# Single swaps in a nanobody against a GIY-YIG nuclease family protein

The binder covers a two-part surface on a GIY-YIG nuclease family protein from Chromatiales: a helical face bearing a tyrosine and several arginines, and a largely hydrophobic patch of strand residues. The binder is a nanobody (VHH), numbered sequentially rather than by an antibody scheme. All structures and changes in binding described here are computed, not measured.

Target sequence: MAYYIFSITSDKKLTFLDEIVNYREARTATRSLRTDQPADTSDVIKMTFAKSQKEAEKLLTMEREPRPIGEEF

Starting binder: EVQLAESGGGLVEPGGSLRLSCAASGRTDGILEMGWGRQAPGKQRELVATIYDDGITNYVDSVKGRFTISRDNAKNTVYLQMNSLKPEDTAVYYCNAVRVTYSGLLYDSWGQGTQVTVSS

Backbone model:
């Protein structure tokens, strides 16, 4: 389990930036990356807690798509 | 969802003090940190002070030694004691909470803000 940090473009392309186990370190890294972004960027930097980079990508992709009705299990 | 209610803003003379409060309610499980940001007119919001769930604090350099963040865990409330206030501290102050969900997604929540004005 770790915090995974991604950059996400307006057309939903994910770019892996870092994997950090400690929350405070991960949060500090995320804030630093956001500060370093160009002022006119539409890219969003997000972090998520997951078992792997692949799982983090699934979570971030699922957040953007509506869930079909009846897929609760 | 976390609901955040700020209070304690106002008008104060330079060198004065104010104490801001923020009460969190609703879904408060999984809060990893709470804190304060501020936004002056025409500027970007900046983080001011943070307190983590383990009690560690962090401050932006411009307020170190003047501002103190503290937490009352029984009430899910954080406080910002602001001493030696300067005109450059004038801003809308926003309470912030970061929550992790069961699925692992993180959400930032922000309050509506409370105005702090430091003027003669």
């Amino acid at each position: 389990m770790a915090y995974y940090i991604f950059s996400i473009t307006s057309d939903k392309k994910l770019t892996f930036l870092d994997e950090i186990v400690n929350y405070r370190e991960a949060r500090t890294a995320t804030r630093s990356l956001r500060t370093d972004q160009p002022a006119d960027t539409s890219d969003v930097i997000k972090m998520t807690f997951a078992k792997s980079q692949k799982e983090a990508e699934k979570l971030l992709t699922m957040e953007r798509e509506p869930r079909p009705i009846g897929e609760e299990f | 969802e976390v609901q955040l209610a700020e209070s304690g803003g106002g008008l104060v003379e330079p060198g004065g003090s104010l104490r801001l409060s923020c009460a969190a309610s609703g879904r408060t499980d999984g809060i990893l940190e709470m804190g304060w940001g501020r936004q002056a007119p025409g500027k970007q919001r900046e983080l001011v002070a943070t307190i983590y769930d383990d009690g560690i604090t962090n401050y932006v350099d411009s307020v170190k030694g003047r501002f103190t963040i503290s937490r009352d865990n029984a009430k899910n409330t954080v406080y910002l004691q602001m001493n030696s206030l300067k005109p450059e501290d004038t801003a809308v102050y926003y309470c912030n909470a970061v929550r992790v969900t069961y699925s692992g997604l993180l959400y930032d929540s922000w309050g509506q803000g409370t105005q702090v004005t430091v003027s003669s």

Initially, binder L32, E33 and Y52 gather around target Y23, while binder E33, D54 and D108 pair with the helical arginines. CDR3 residues G104 and L106 meet the strands. Each mutant is compared with the parent sequence, the best design up to that point, and every swap is in the binder.

Mutant 1. According to the prediction, E33D makes the binder about as good at holding the target as before. The shorter acid keeps the hydrogen bond to target Y23 and the salt bridge to R27, but loses the bridge to R31 as the pose shifts. That bridge may be dispensable, or offset by new packing against R27. The parent sequence keeps E33.

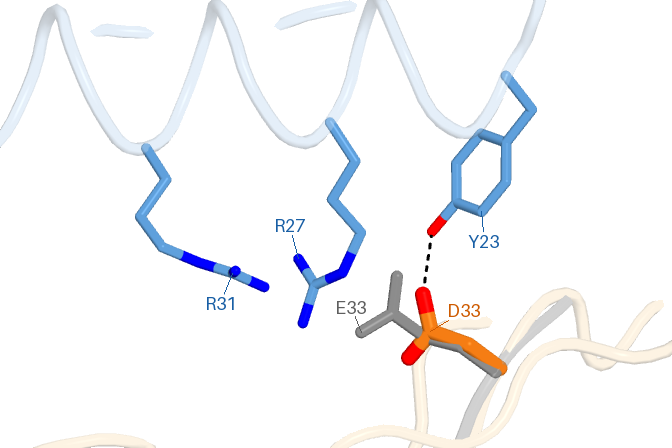
E33D beside target Y23, R27 and R31, with the old side chain gray, the new one orange and target residues blue. The close-ups each come from a single predicted structure, whose polar contacts are dashed; the description keeps to bonds found in a majority of the models.

Mutant 2. Relative to the parent sequence, D108E greatly strengthens the predicted association. The salt bridge to target R27 persists in a shifted pose, and E108 adds a backbone hydrogen bond with target E71 and packing against F73. Binder V98 and the L106 backbone also engage F73, and binder L105 reaches target R64. The extra methylene plausibly lets CDR3 hold the helix while settling against the target's C-terminal tail. D108E is carried forward.

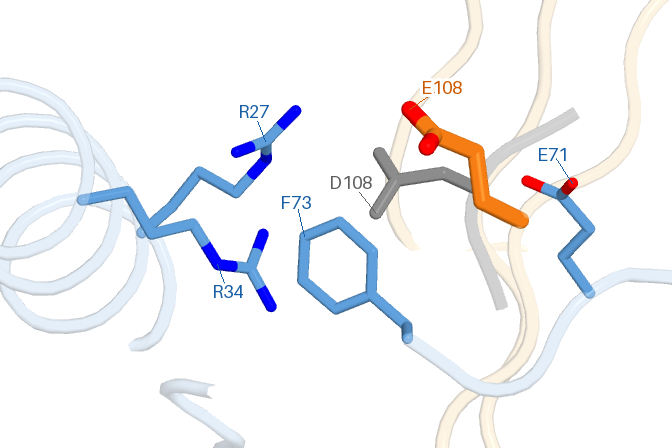
D108E with target R27, R34, E71 and F73.

Mutant 3. For E33M, the computed consequence for complex formation is a loss. Glutamate bonds to target Y23 and R27, whereas methionine lies against target S42 and V44 in a different pose. Since aspartate is tolerated, the carboxylate probably helps to position the binder on the helix.

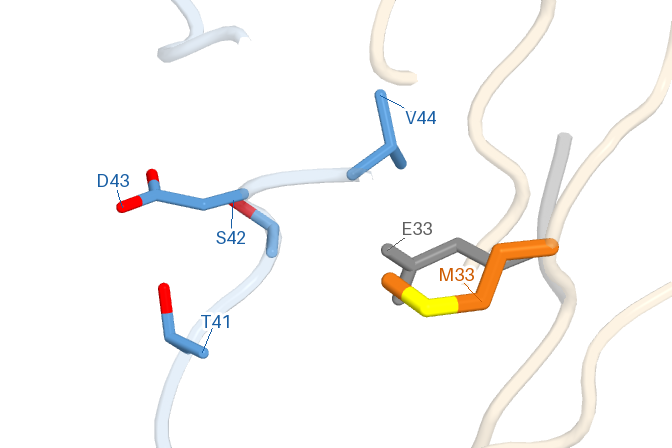
E33M with target T41, S42, D43 and V44, the old binder superposed on the new pose.

Mutant 4. If Y107N were made, binding would probably be compromised. Tyrosine rests on target E71 and E72, while asparagine instead hydrogen-bonds to target R67. Binder L106 and E108 lose their backbone bonds to the tail, suggesting that the ring helps keep the two chains aligned.

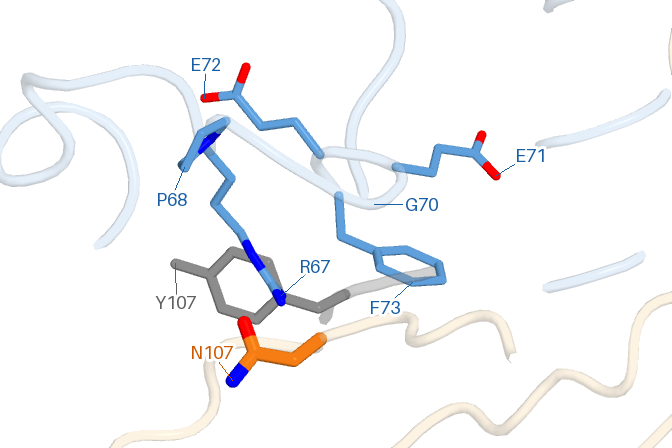
Y107N with target R67, E71 and E72.

Mutant 5. The L32I swap hurts predicted binding. Both isomers lie against target Y23, so the contacts do not explain the difference.

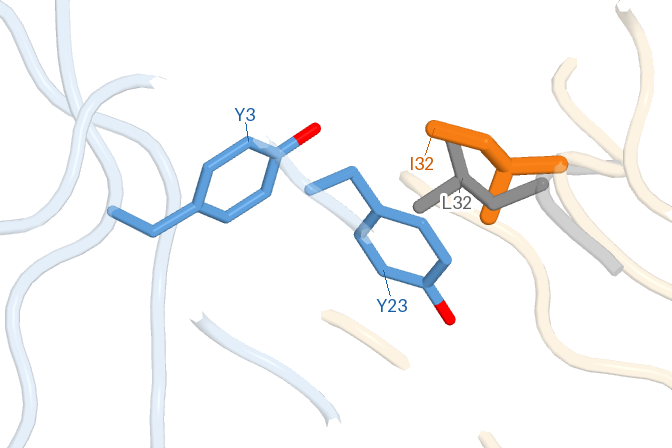
L32I with target Y3 and Y23.

Mutant 6. When Y52H is applied, the modelled hold on the target weakens sharply. Tyrosine in this CDR2 position lies against target Y23 and R24, and the mutant cannot be placed reliably. The smaller, more polar imidazole may cover this part of the helix poorly.

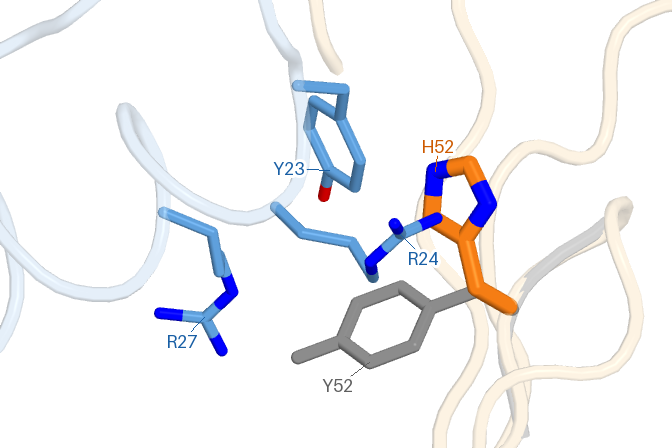
Y52H superposed on the parent pose, with target Y23, R24 and R27.

Mutant 7. Y52R is predicted to make the binder far worse at holding the target. Again no dependable pose emerges. Arginine removes the ring and would bring positive charge near target R24 and R27. Together with histidine, it suggests that this site prefers a large, uncharged aromatic group.

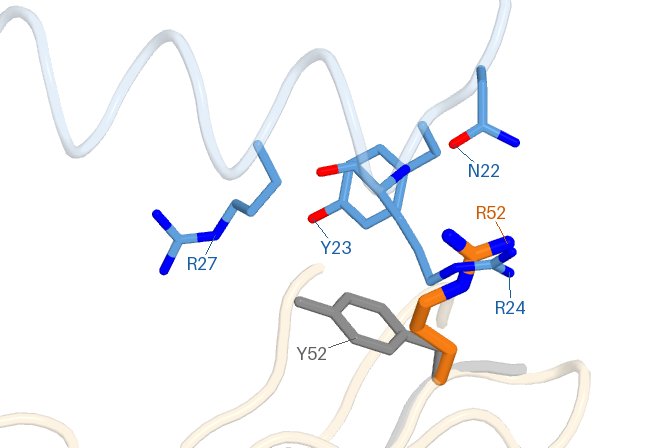
Y52R superposed on the parent pose, with target N22, Y23, R24 and R27.

Mutant 8. Compared with the parent sequence, L105P greatly weakens the computed association. Leucine touches target L59 and R64, but proline retains only R64. Neighbouring binder L106 loses its packing on target Y3 and T48 and its backbone bond with F73. Proline's short reach and constrained backbone probably unsettle this stretch of CDR3.

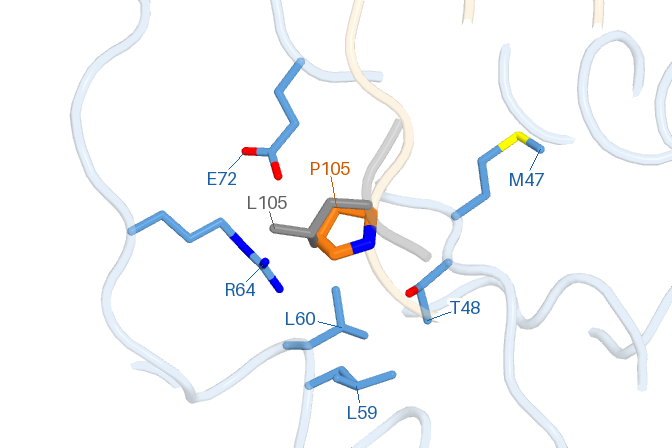
L105P with target T48, L59 and R64.

Mutant 9. For L106I, the predicted effect on complex formation is a large loss. Isoleucine still contacts target Y3, M47, T48 and F73, but the backbone bond with F73 disappears, and binder L105 leaves target R64. Branching closer to the main chain may distort the loop even though hydrophobicity is conserved.

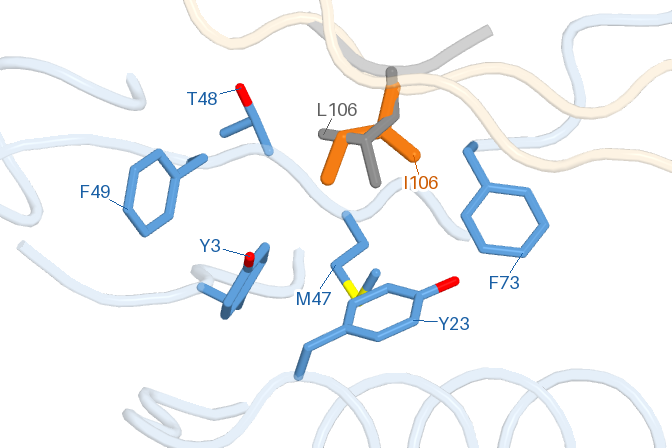
L106I with target Y3, M47, T48 and F73.

Mutant 10. With L105K, binding is expected to be severely compromised. The mutant has no trustworthy pose to set against leucine's contacts with target L59 and R64. Lysine would put a positive charge beside a hydrophobic residue and an arginine, a likely mismatch with both.

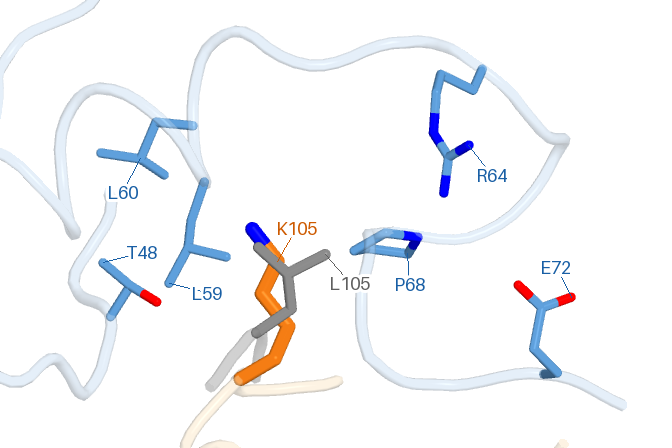
L105K with target L59, L60 and R64.

Mutant 11. The S109G swap badly hurts predicted binding. Serine only grazes target G70, yet the mutant cannot be positioned with confidence. So slight a contact does not account for the result, although added flexibility in CDR3 might.

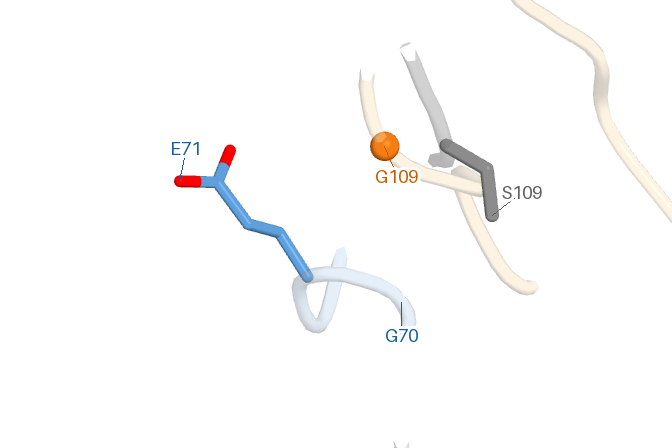
S109G superposed on the parent pose, with target G70 and E71.

Mutant 12. When G104F is applied, association with the target is expected to weaken greatly. The glycine backbone hydrogen-bonds to target T48 and F49. Phenylalanine trades those bonds for packing against target M1 and F49, and binder L106 loses its backbone bond with target F73. A side chain here may keep the loop from approaching the strand closely.

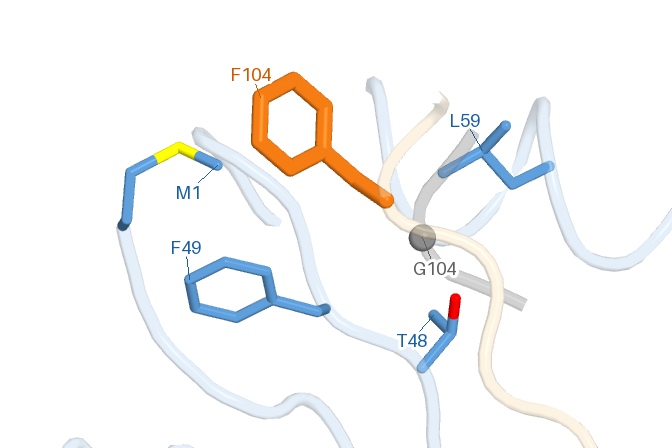
G104F with target M1, T48, F49 and L59.

Mutant 13. According to the prediction, Y107R makes the binder worse at holding the target. Packing against target E71 and E72 gives way to a like-charge approach to target R67, despite the acids nearby. As with asparagine, the backbone bond between binder L106 and target F73 is lost, again suggesting a supporting role for the ring.

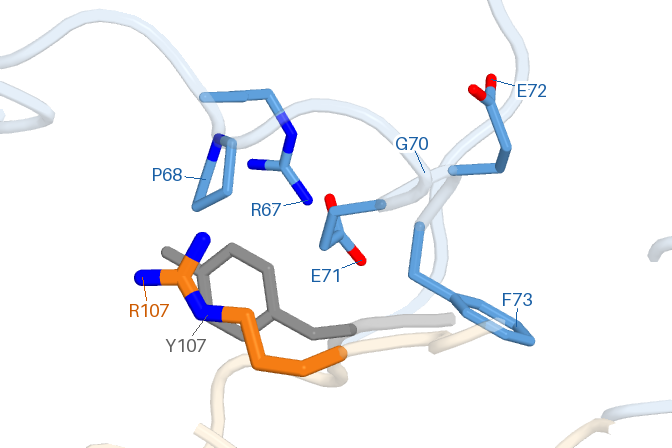
Y107R with target R67, E71, E72 and F73.

Mutant 14. Relative to the parent sequence, E108W greatly weakens the modelled association. Tryptophan lies against target R27, G70 and E71, but gives up the salt bridge, the backbone bond with E71 and the packing on F73. Binder L106 also loses target Y3 and T48. New contacts elsewhere, including binder W110 with target I69, apparently do not compensate.

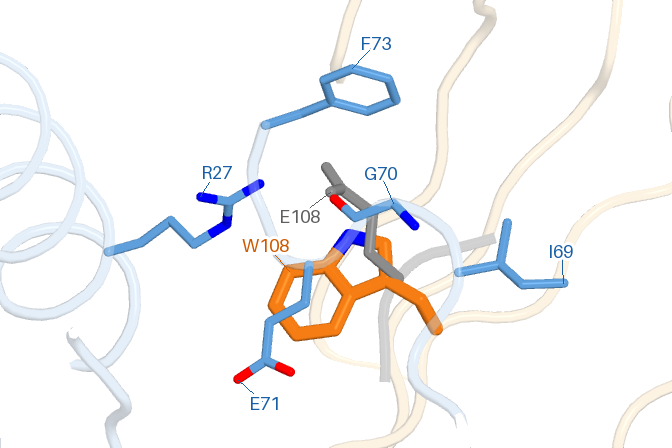
E108W with target R27, I69, G70, E71 and F73.

Mutant 15. For N58D, the computed consequence for complex formation is a gain. Asparagine in this CDR2 position only brushes target R31, and aspartate has no persistent partner, so direct contacts do not explain it. Extra negative charge may suit the arginine-rich helix at a distance. N58D joins D108E in the parent sequence.

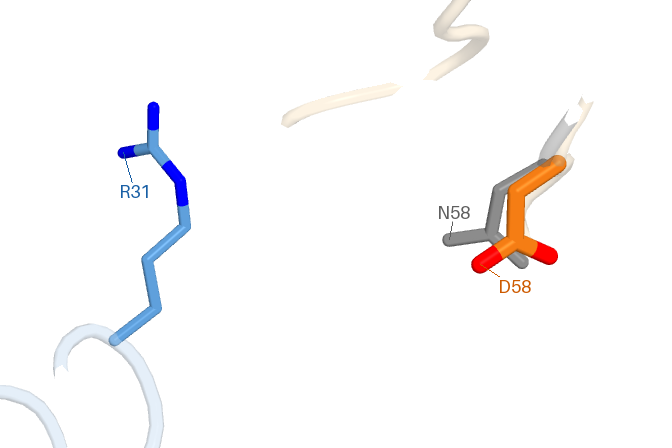
N58D with target R31.

Mutant 16. If G104S were made, predicted binding would be severely compromised. Serine touches target F49 but loses the backbone bonds to T48 and F49, and binder L106 loses its bond with target F73. Because a small side chain does this just as a large one does, the site probably needs glycine's lack of bulk or its unusual backbone angles.

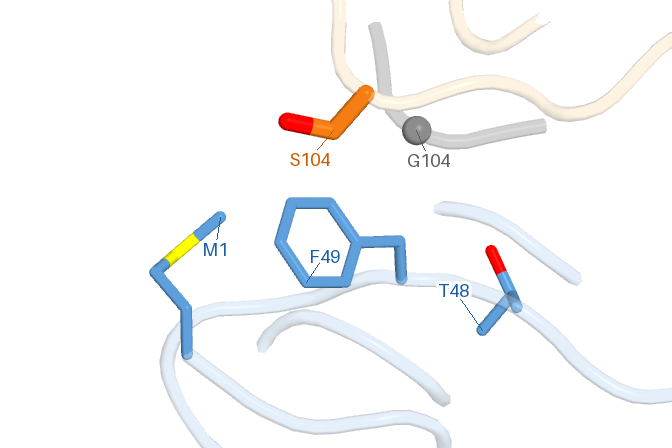
G104S with target M1, T48 and F49.

Mutant 17. The E108D swap, a return to the starting residue, hurts predicted binding. In the current parent sequence, E108 forms its salt bridge with target R31. Aspartate keeps the backbone bond with target E71 and the packing on F73, but lacks the bridge. Glutamate's length therefore seems useful for engaging a helical arginine and the tail at once.

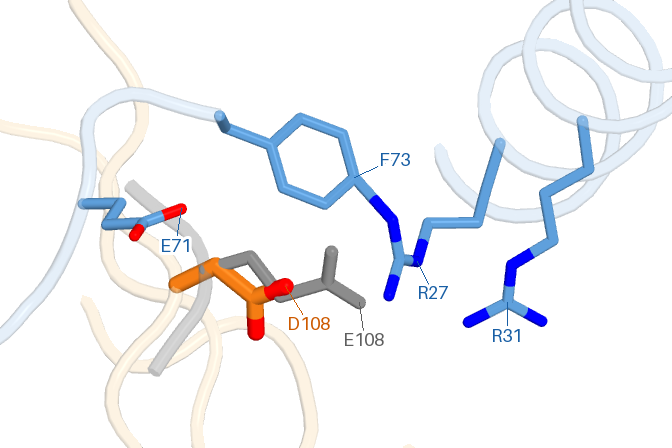
E108D with target R27, R31, E71 and F73.

Mutant 18. When L106D is applied, the computed hold on the target weakens drastically. Leucine sits among target Y3, M47, T48 and F73, whereas the mutant yields no reliable pose. Burying a carboxylate among these mostly nonpolar neighbours would probably be costly.

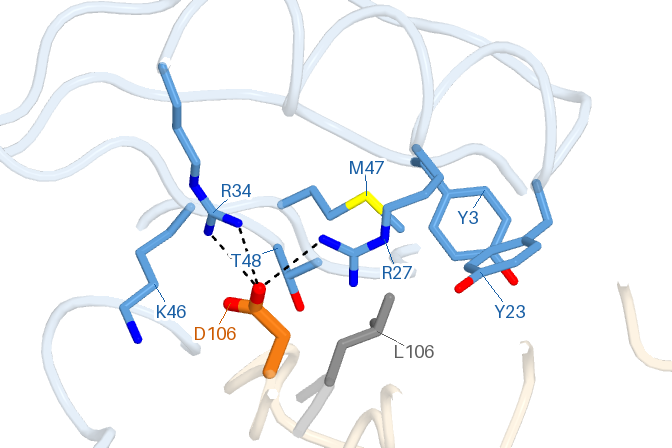
L106D with target Y3, M47 and T48.

The best design overall carries N58D and D108E. It is predicted to bind far better than the starting binder, with moderate confidence in the modelled interface.

Final binder: EVQLAESGGGLVEPGGSLRLSCAASGRTDGILEMGWGRQAPGKQRELVATIYDDGITDYVDSVKGRFTISRDNAKNTVYLQMNSLKPEDTAVYYCNAVRVTYSGLLYESWGQGTQVTVSS

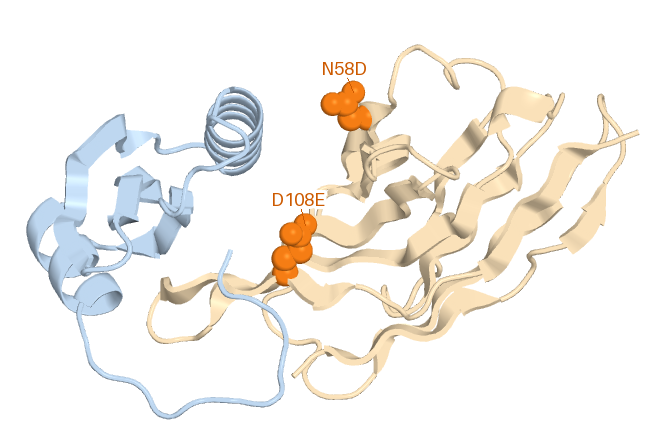
The final complex, with the target pale blue, the binder pale orange and the side chains changed by N58D and D108E as orange spheres.

On the helical face, the predictions favor acidic and aromatic side chains. Binder position 33 suits either acid, engaging target Y23 and R27, while position 108 prefers glutamate, which links an arginine to the tail. Tyrosine at 52 and leucine at 32 cover target Y23, and aspartate at 58 helps without a steady contact. Binder D54 pairs with target R24, although no swap tests it.

Along the strands and tail, the predictions favor a CDR3 that preserves its backbone hydrogen bonds, with glycine at 104, leucines at 105 and 106, tyrosine at 107 and serine rather than glycine at 109. They argue against positive charge near the target's arginines, a side chain at 104, proline at 105, charge at 106 and hydrophobic replacements for the acids at 33 and 108. Even isoleucine for leucine is disfavored at 32 and 106, so shape appears to matter alongside chemical class.